# Designing an antibody Fv against SdhE

The target is the FAD assembly factor SdhE from Gammaproteobacteria incertae sedis: MVESVLGSDLPPLGQLRWQCRRGMLELDYILIGFLDQHYPELPVEDKHLFVRMLDFEDQLLLDWVMGNVVPSDTNIRRLVGLMQKELKTT

The starting Fv, with its heavy chain (HC) and light chain (LC) each numbered sequentially: VH: QVQLVQSGAEVKKPGASVKVSCKASGYNINNLLMNWVRQAPGQGLEWMGWILVKFGKINYAQKVQGRVTMTADTSTSTAYMDLRSLRSDDTAVYYCARLPTSDSENYKDVWGQGTTVTVSS VL: DIVMTQTPLSLSVTPGQPASISCKSSQSLLESDGNTYFYWYLQKPGQPPQLLIYKVSIRYSGVPDRFSGSGSGTDFTLKISRVEAEDVGIYYCMQLEHPPYTFGQGTKVEIK

Structure prediction before any mutation:
Amino acid sequence: MVESVLGSDLPPLGQLRWQCRRGMLELDYILIGFLDQHYPELPVEDKHLFVRMLDFEDQLLLDWVMGNVVPSDTNIRRLVGLMQKELKTT
Amino acid sequence: QVQLVQSGAEVKKPGASVKVSCKASGYNINNLLMNWVRQAPGQGLEWMGWILVKFGKINYAQKVQGRVTMTADTSTSTAYMDLRSLRSDDTAVYYCARLPTSDSENYKDVWGQGTTVTVSS
Amino acid sequence: DIVMTQTPLSLSVTPGQPASISCKSSQSLLESDGNTYFYWYLQKPGQPPQLLIYKVSIRYSGVPDRFSGSGSGTDFTLKISRVEAEDVGIYYCMQLEHPPYTFGQGTKVEIK
């Protein structure tokens, strides 16, 4: 279990693309954009965190990224902050 | 009951500008990726672009790039599309819309009622 | 840009009879994720467009089961098994694959 945190256990990018398409144009744009532009360069720990975030419900993900709800998990909060920062700079 | 309500019809001369408003109610406009779509008389629908309001991210259709500015005022819950250097072929009904990519109980297809812009010399 | 081409552009139907509308895209709409971001809209007289079918074949909430979509790749079809008076309007196919998002020219359906 611990050794499976290494990059070899991450889903293929094509599968992640599927998981990023949520049905809301807002959320699809944000998640796909982050996947395409920033995910490949993330530390492995943060890649696993992103993958786990995709298991949450669409409305919660939207509320997190839009700043309507602050994630209780400090690691999720940090990754969401990165997504928000990248949206503002690009 | 999300609603998009647009400003009234406009008559303009070539070379002028028009600014169409779209007020969102029943939904936080900061969460909205607002699309703009137009329809010339007797013709089909043409996508003009979108604005992701919270972040000010914009994607303009190439055909109107350089002449269009999309903005929003979150304090009035209103999005705007400003089209400049008007030509007779800009005569159309202009729509604002939220477009789902899949069906969701909490995220439905929503269109404004349309704003007729007539450009004539 | 992905060009969407509809046929026919006009269709006159006896009430209760079937109707069929074709849409062809200038390039395949099948994505690497296995989805096809192809849609049908209906614009009734005096109204803005409304979503009818999403992802080729799935009826949008509240759409009667007499509407069905099919197709793959570049060739798509909307069928109405029994046209009713409330089905009058202009039908558009649309892709949400890549900006610019593009629509077909429209098919006007009317009752004779």

Every structure here is computed, and every effect on binding is a model's judgment of the interface rather than a measurement.

1. We begin with HC L32H in CDR-H1, where the leucine only grazes target E26. Predicted binding is essentially unchanged, and the starting design remains the running best. The histidine grazes the same glutamate, while a few contacts come and go elsewhere. Probably neither side chain engages the target enough for the difference in polarity to matter.

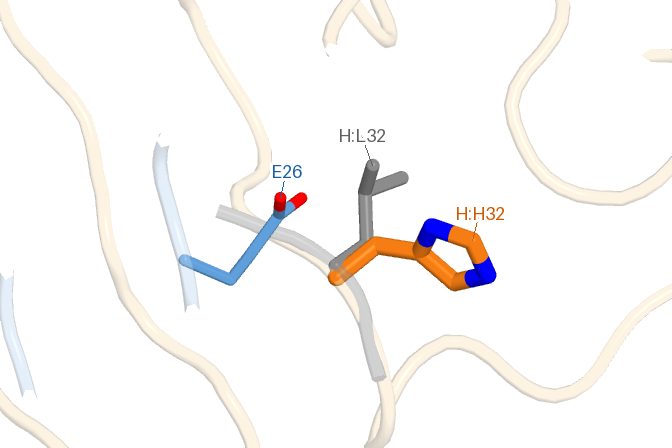
HC L32H beside target E26, with the old side chain in gray, the new one in orange and the target in blue. In every panel, a dashed line is a polar contact in that particular model; a bond that most other predictions lack is treated as absent in the text.

2. Next is HC S102Q in CDR-H3. The serine makes a backbone-to-backbone hydrogen bond with target G23. This variant draws level in the prediction, so we keep serine. The glutamine merely brushes target G23, M24 and D58, while the backbone of LC L96 gains a hydrogen bond to target R21. The loss and the gain may roughly cancel.

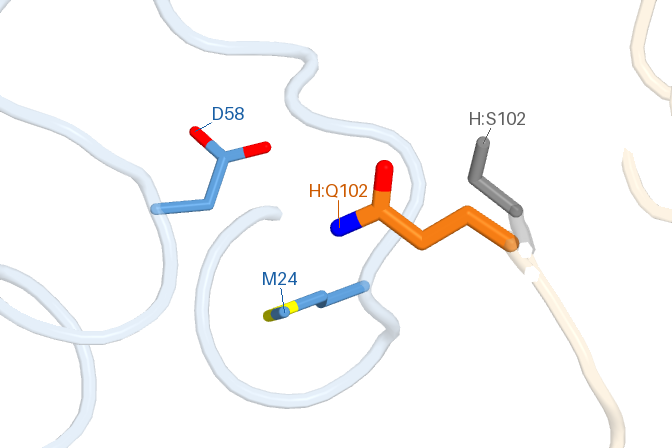
HC S102Q near target M24 and D58, with the old binder laid onto the new pose.

3. HC K57D reverses a charge in CDR-H2. The lysine lies against target L87 and T90, and hydrogen-bonds to both the side chain and the backbone of that threonine. The variant comes out far behind in the prediction and is dropped. The model can no longer place the Fv reliably, so we have no new contacts to read. Aspartate is short and lacks a side-chain hydrogen-bond donor, so lost reach, lost bonding or the negative charge could each be responsible.

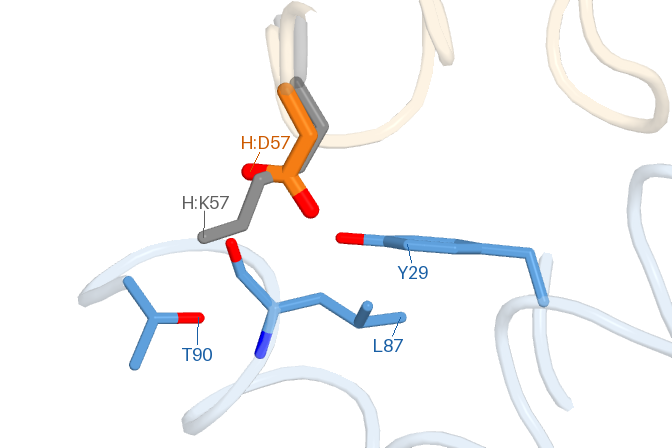
HC K57D with target Y29, L87 and T90, the variant laid onto the earlier design's pose.

4. In the same loop we try HC F55T. The phenylalanine rests against target M66, L87 and K88. Predicted binding is sharply reduced, and phenylalanine stays. No dependable arrangement of the complex emerges with threonine. Methionine, leucine and the hydrocarbon stem of lysine offer a greasy surface, which a small polar side chain probably cannot cover as the ring does.

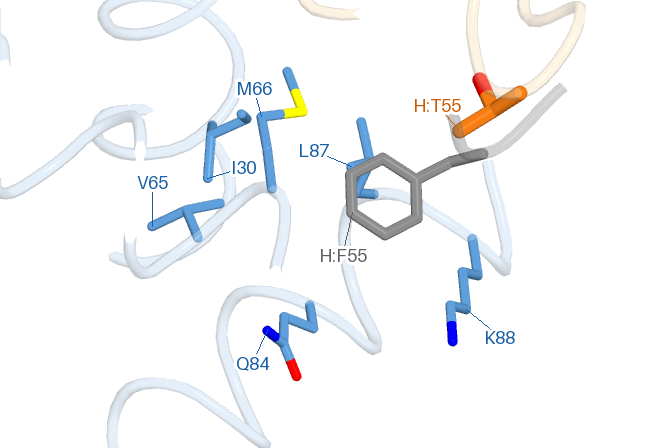
HC F55T among target I30, V65, M66, Q84, L87 and K88.

5. HC L33F takes us back to CDR-H1. The leucine contacts target L25 and E26, and its backbone hydrogen-bonds to that glutamate. The variant outperforms the starting design in silico and becomes the running best. Phenylalanine preserves those contacts and also reaches target Y29.

The pose shifts with it. HC L52 moves from target E26 and I30 to target M66, HC L32 settles against target E26, and HC Y107 gains a hydrogen bond to target Q59, while HC T101 loses its backbone pairing with target G23. The broader ring plausibly fills the space along this helix better, though the rearrangement may contribute too.

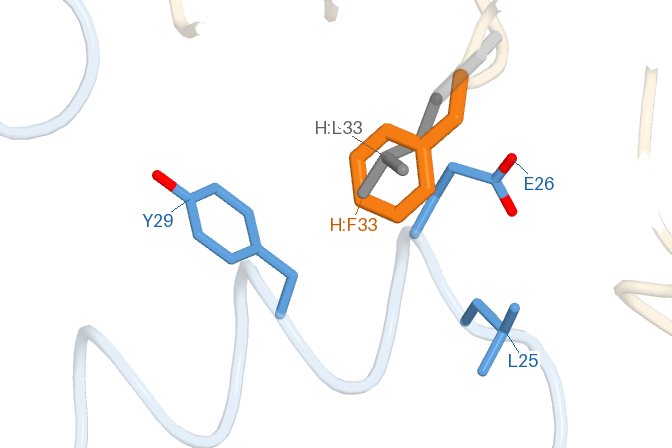
HC L33F with target L25, E26 and Y29.

6. With HC F33 in place, we turn to HC Y107S in CDR-H3. The tyrosine touches target M24 and Q59 and hydrogen-bonds to the glutamine. In silico, the variant underperforms badly, and we leave it behind. Its position on the target is too uncertain to interpret. Serine still offers a hydroxyl, but presumably the ring is needed both to cover the methionine and to carry that hydroxyl out to its partner.

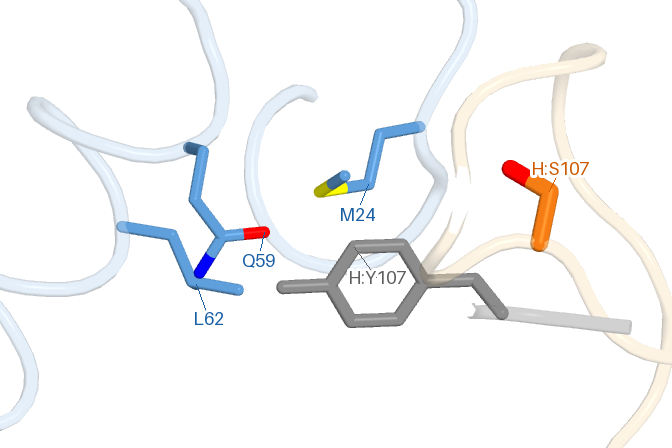
HC Y107S with target M24, Q59 and L62, the variant laid onto the earlier design's pose.

7. HC K57I puts a hydrophobic residue in place of the CDR-H2 lysine. In the running best, that lysine contacts target Y29, L87 and T90, with hydrogen bonds to the backbone of the latter two. Predicted binding is greatly reduced, so lysine is retained. The model finds no trustworthy placement for this variant. Since a neutral replacement suffers as the acidic one does, negative charge alone is an unlikely explanation. Both remove a long, flexible side chain with a positive, hydrogen-bonding tip.

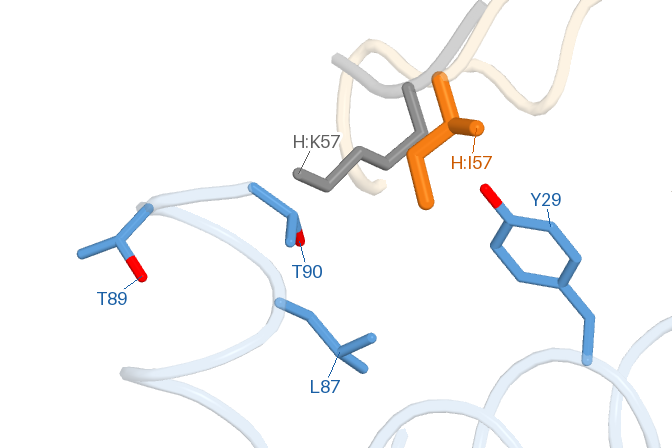
HC K57I near target Y29, L87, T89 and T90.

8. HC T101S removes a methyl group in CDR-H3, where the threonine currently sits against target M24 and E26. The prediction shows no real difference, and we stay with threonine. Serine gives up that packing but hydrogen-bonds to target E26. The methyl seems dispensable when a small side chain can still make a polar contact here.

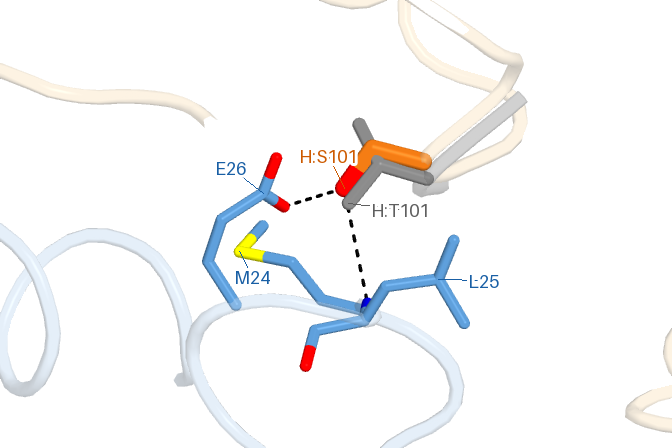
HC T101S beside target M24, L25 and E26.

9. Now consider HC F55S. At this stage the phenylalanine spans target V65, M66, Q84, L87 and K88. The variant falls far behind the running best in the prediction and is set aside. As with threonine, the model cannot settle on how the proteins meet. Together, the two swaps suggest that this patch, built from separate stretches of the target's sequence, needs a large nonpolar group to bridge it.

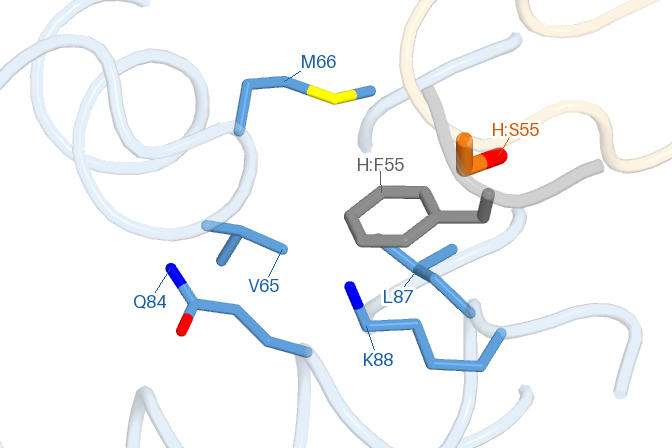
HC F55S among target V65, M66, Q84, L87 and K88.

10. HC Y107Q replaces the tyrosine that lies against target M24 and Q59 and hydrogen-bonds to the latter. We see a large reduction in predicted binding, and the running best stands. The glutamine finds no lasting contact with the target. CDR-H2 loosens too: HC L52 leaves target M66, HC F55 leaves target Q84, and HC K57 leaves target L87. Glutamine is longer than serine and can also hydrogen-bond, so what both lack is probably the broad, rigid ring.

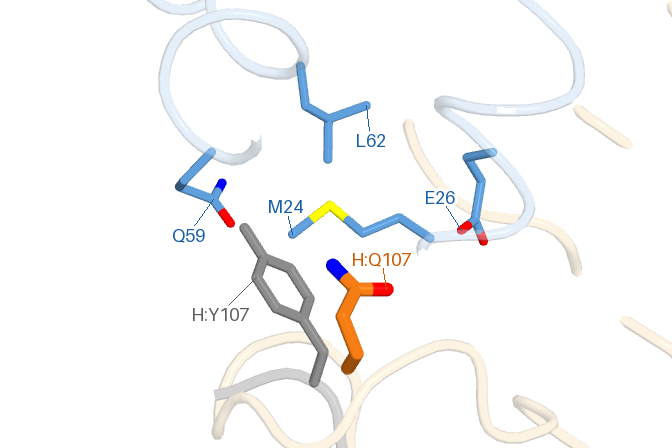
HC Y107Q with target M24, E26, Q59 and L62.

11. HC F33I exchanges the CDR-H1 ring for a branched aliphatic side chain. The phenylalanine touches target L25, E26 and Y29, with a hydrogen bond from its backbone to the glutamate. This variant underperforms by a wide margin in silico, so phenylalanine is carried on.

Isoleucine keeps the contacts with target L25 and E26 but misses target Y29. Also gone are the links from HC L32 to target E26, HC L52 to target M66 and HC Y107 to target Q59, all of which arrive with phenylalanine, although LC D33 gains contact with target W18. Leucine and isoleucine both trail the ring, which suggests that size and shape count here beyond simple hydrophobicity.

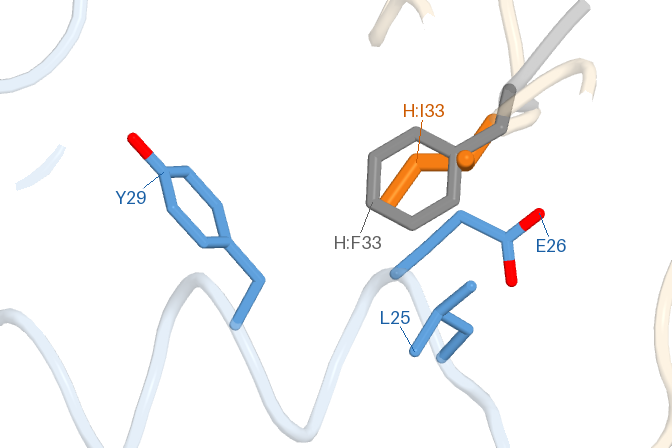
HC F33I with target L25, E26 and Y29.

12. We cross to the light chain for LC N35Y in CDR-L1. The asparagine hydrogen-bonds through its backbone to target R21. Predicted binding is improved, and this variant is our new running best. Tyrosine keeps the backbone bond and adds packing against target G23. Around it, LC E31 meets target R21, LC D33 meets target W18, and LC Y37 hydrogen-bonds to the backbone of target M24. Glycine leaves the target's main chain exposed, and a larger side chain can likely lie across it and help seat the rest of CDR-L1.

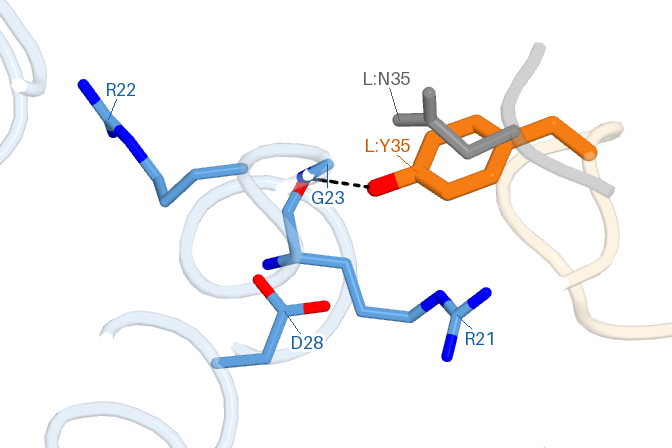
LC N35Y near target R21, R22, G23 and D28.

13. A little further along is LC Y37G. This tyrosine contacts target R21, G23, L25 and D28, and hydrogen-bonds to that aspartate and to the backbone of target M24. The prediction puts the variant far behind, and tyrosine stays. Glycine holds no persistent contact. LC E31 loses target R21, and on the other chain HC L52 and HC K57 lose target Y29 and L87, respectively. LC D33 does pick up target R17, but that is probably little compensation for a ring that supplies both packing and polar anchoring.

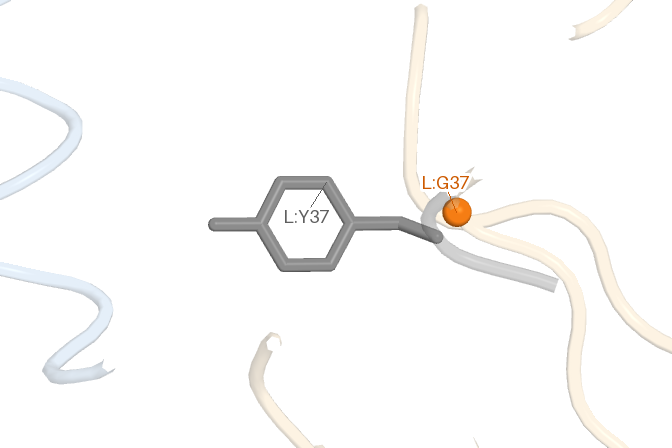
LC Y37G with the old binder laid onto the new pose, and no target residue close enough to be drawn.

14. LC D33G removes another CDR-L1 side chain. The aspartate touches target W18 and R21 and forms a salt bridge with the arginine. The variant comes out ahead in the prediction and takes over as the running best. Glycine only skims target W18, but the backbone of LC S32 now hydrogen-bonds to target R21, and HC T101 pairs backbone to backbone with target M24.

The glycine's own contacts do not explain the gain. Its flexibility may let the loop settle more favorably, and an exposed salt bridge can be worth little once the cost of displacing water is paid.

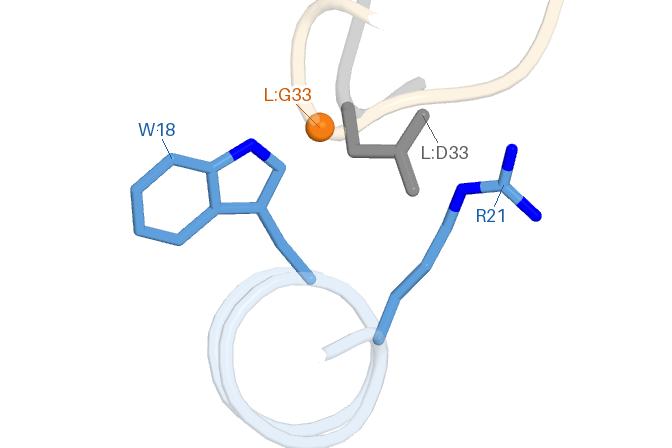
LC D33G beside target W18 and R21.

15. Back in CDR-H3, we test HC T101L. The threonine now lies against target M24 and L25, shares a backbone hydrogen bond with the methionine, and hydrogen-bonds to target E26. Predicted binding drops steeply, and the swap is discarded. Leucine retains only the contact with target L25. HC Y107 loses its hydrogen bond to target Q59, while LC Y35 gains contact with target R22. Given that serine is tolerated, this site probably calls for a small hydroxyl-bearing residue that lets the loop approach closely.

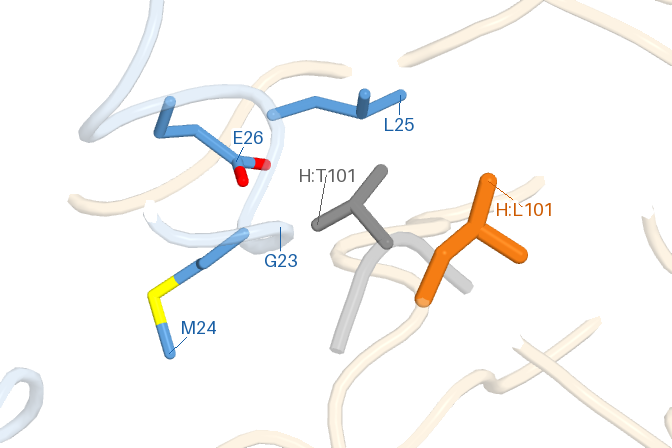
HC T101L with target G23, M24, L25 and E26.

16. HC N31L alters a CDR-H1 asparagine that touches target M66 and hydrogen-bonds to target N68. The variant underperforms the running best in silico, so we keep asparagine. Leucine touches both target residues but cannot supply the hydrogen bond. Elsewhere, HC K57 loses target L87 and LC Y35 gains target R22. The two side chains are similar in size, so the missing amide is the likely cost.

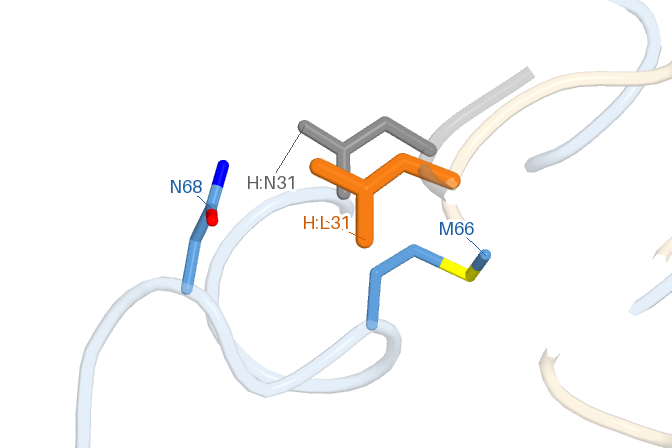
HC N31L beside target M66 and N68.

17. LC S32G trims the CDR-L1 serine whose backbone hydrogen-bonds to target R21. Predicted binding is about the same, and the swap is not carried forward. Glycine makes the same bond. LC Y35 adds contact with target R22 and a hydrogen bond to target D28, and LC Y37 bonds to the backbone of target L25. Against that, LC Y37 slips off target R21 and HC N31 off target M66. This position appears to work mainly through its backbone.

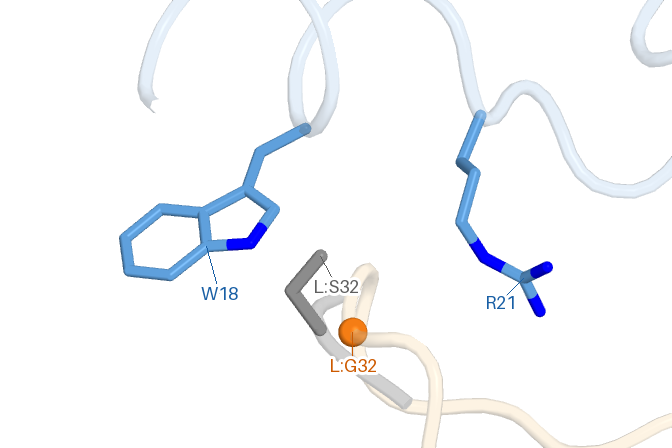
LC S32G near target W18 and R21.

18. LC Y35M replaces the tyrosine that covers target R21 and G23. Its backbone hydrogen-bonds to that arginine, and its side chain bonds to the main chain of target R21, R22 and G23. The two designs finish roughly even in the prediction, and tyrosine remains. Methionine keeps the backbone bond and the packing without the side-chain hydrogen bonds, while LC Y37 loses contact with target R21. Tyrosine's advantage over asparagine therefore probably comes from covering this surface more than from its hydroxyl.

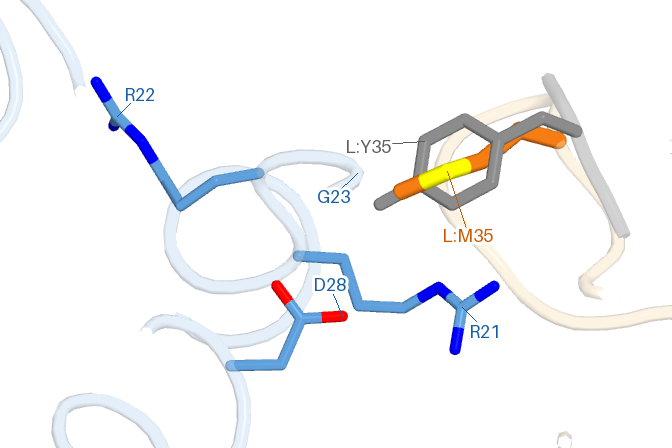
LC Y35M with target R21, R22, G23 and D28.

The best design overall is HC L33F + LC D33G + LC N35Y. It comes out far ahead of the starting Fv in the prediction, and its interface is modelled with confidence.

Its sequence is: VH: QVQLVQSGAEVKKPGASVKVSCKASGYNINNLFMNWVRQAPGQGLEWMGWILVKFGKINYAQKVQGRVTMTADTSTSTAYMDLRSLRSDDTAVYYCARLPTSDSENYKDVWGQGTTVTVSS VL: DIVMTQTPLSLSVTPGQPASISCKSSQSLLESGGYTYFYWYLQKPGQPPQLLIYKVSIRYSGVPDRFSGSGSGTDFTLKISRVEAEDVGIYYCMQLEHPPYTFGQGTKVEIK

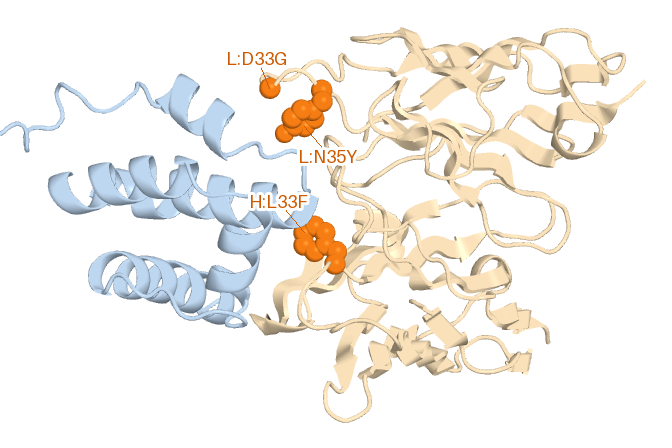
The whole final complex, with the target in pale blue, the binder in pale orange and the side chains that differ from the start as orange spheres.

So what does SdhE want from a binder? The predictions favor aromatic side chains at the positions that carry the interface. HC F33 lies along target L25, E26 and Y29, and HC F55 bridges the patch around target M66 and L87. HC Y107 covers target M24, Q59 and L62, while LC Y37 engages the target loop around G23 and hydrogen-bonds to target D28.

Around these rings, the predictions favor specific polar partners: a long lysine at HC 57 reaching target T90, a small threonine or serine at HC 101 beside target E26, and asparagine at HC 31 facing target N68. In CDR-L1 they favor tyrosine or methionine at LC 35 to cover target G23, and glycine over aspartate at LC 33, even at the price of a salt bridge. HC 32, HC 102 and LC 32 each tolerate the one alternative tried.

For predicted binding, the things to avoid are trading the aromatic anchors for smaller side chains, replacing the lysine at HC 57 with a shorter acidic or hydrophobic residue, and putting leucine where HC 31 and HC 101 make their hydrogen bonds.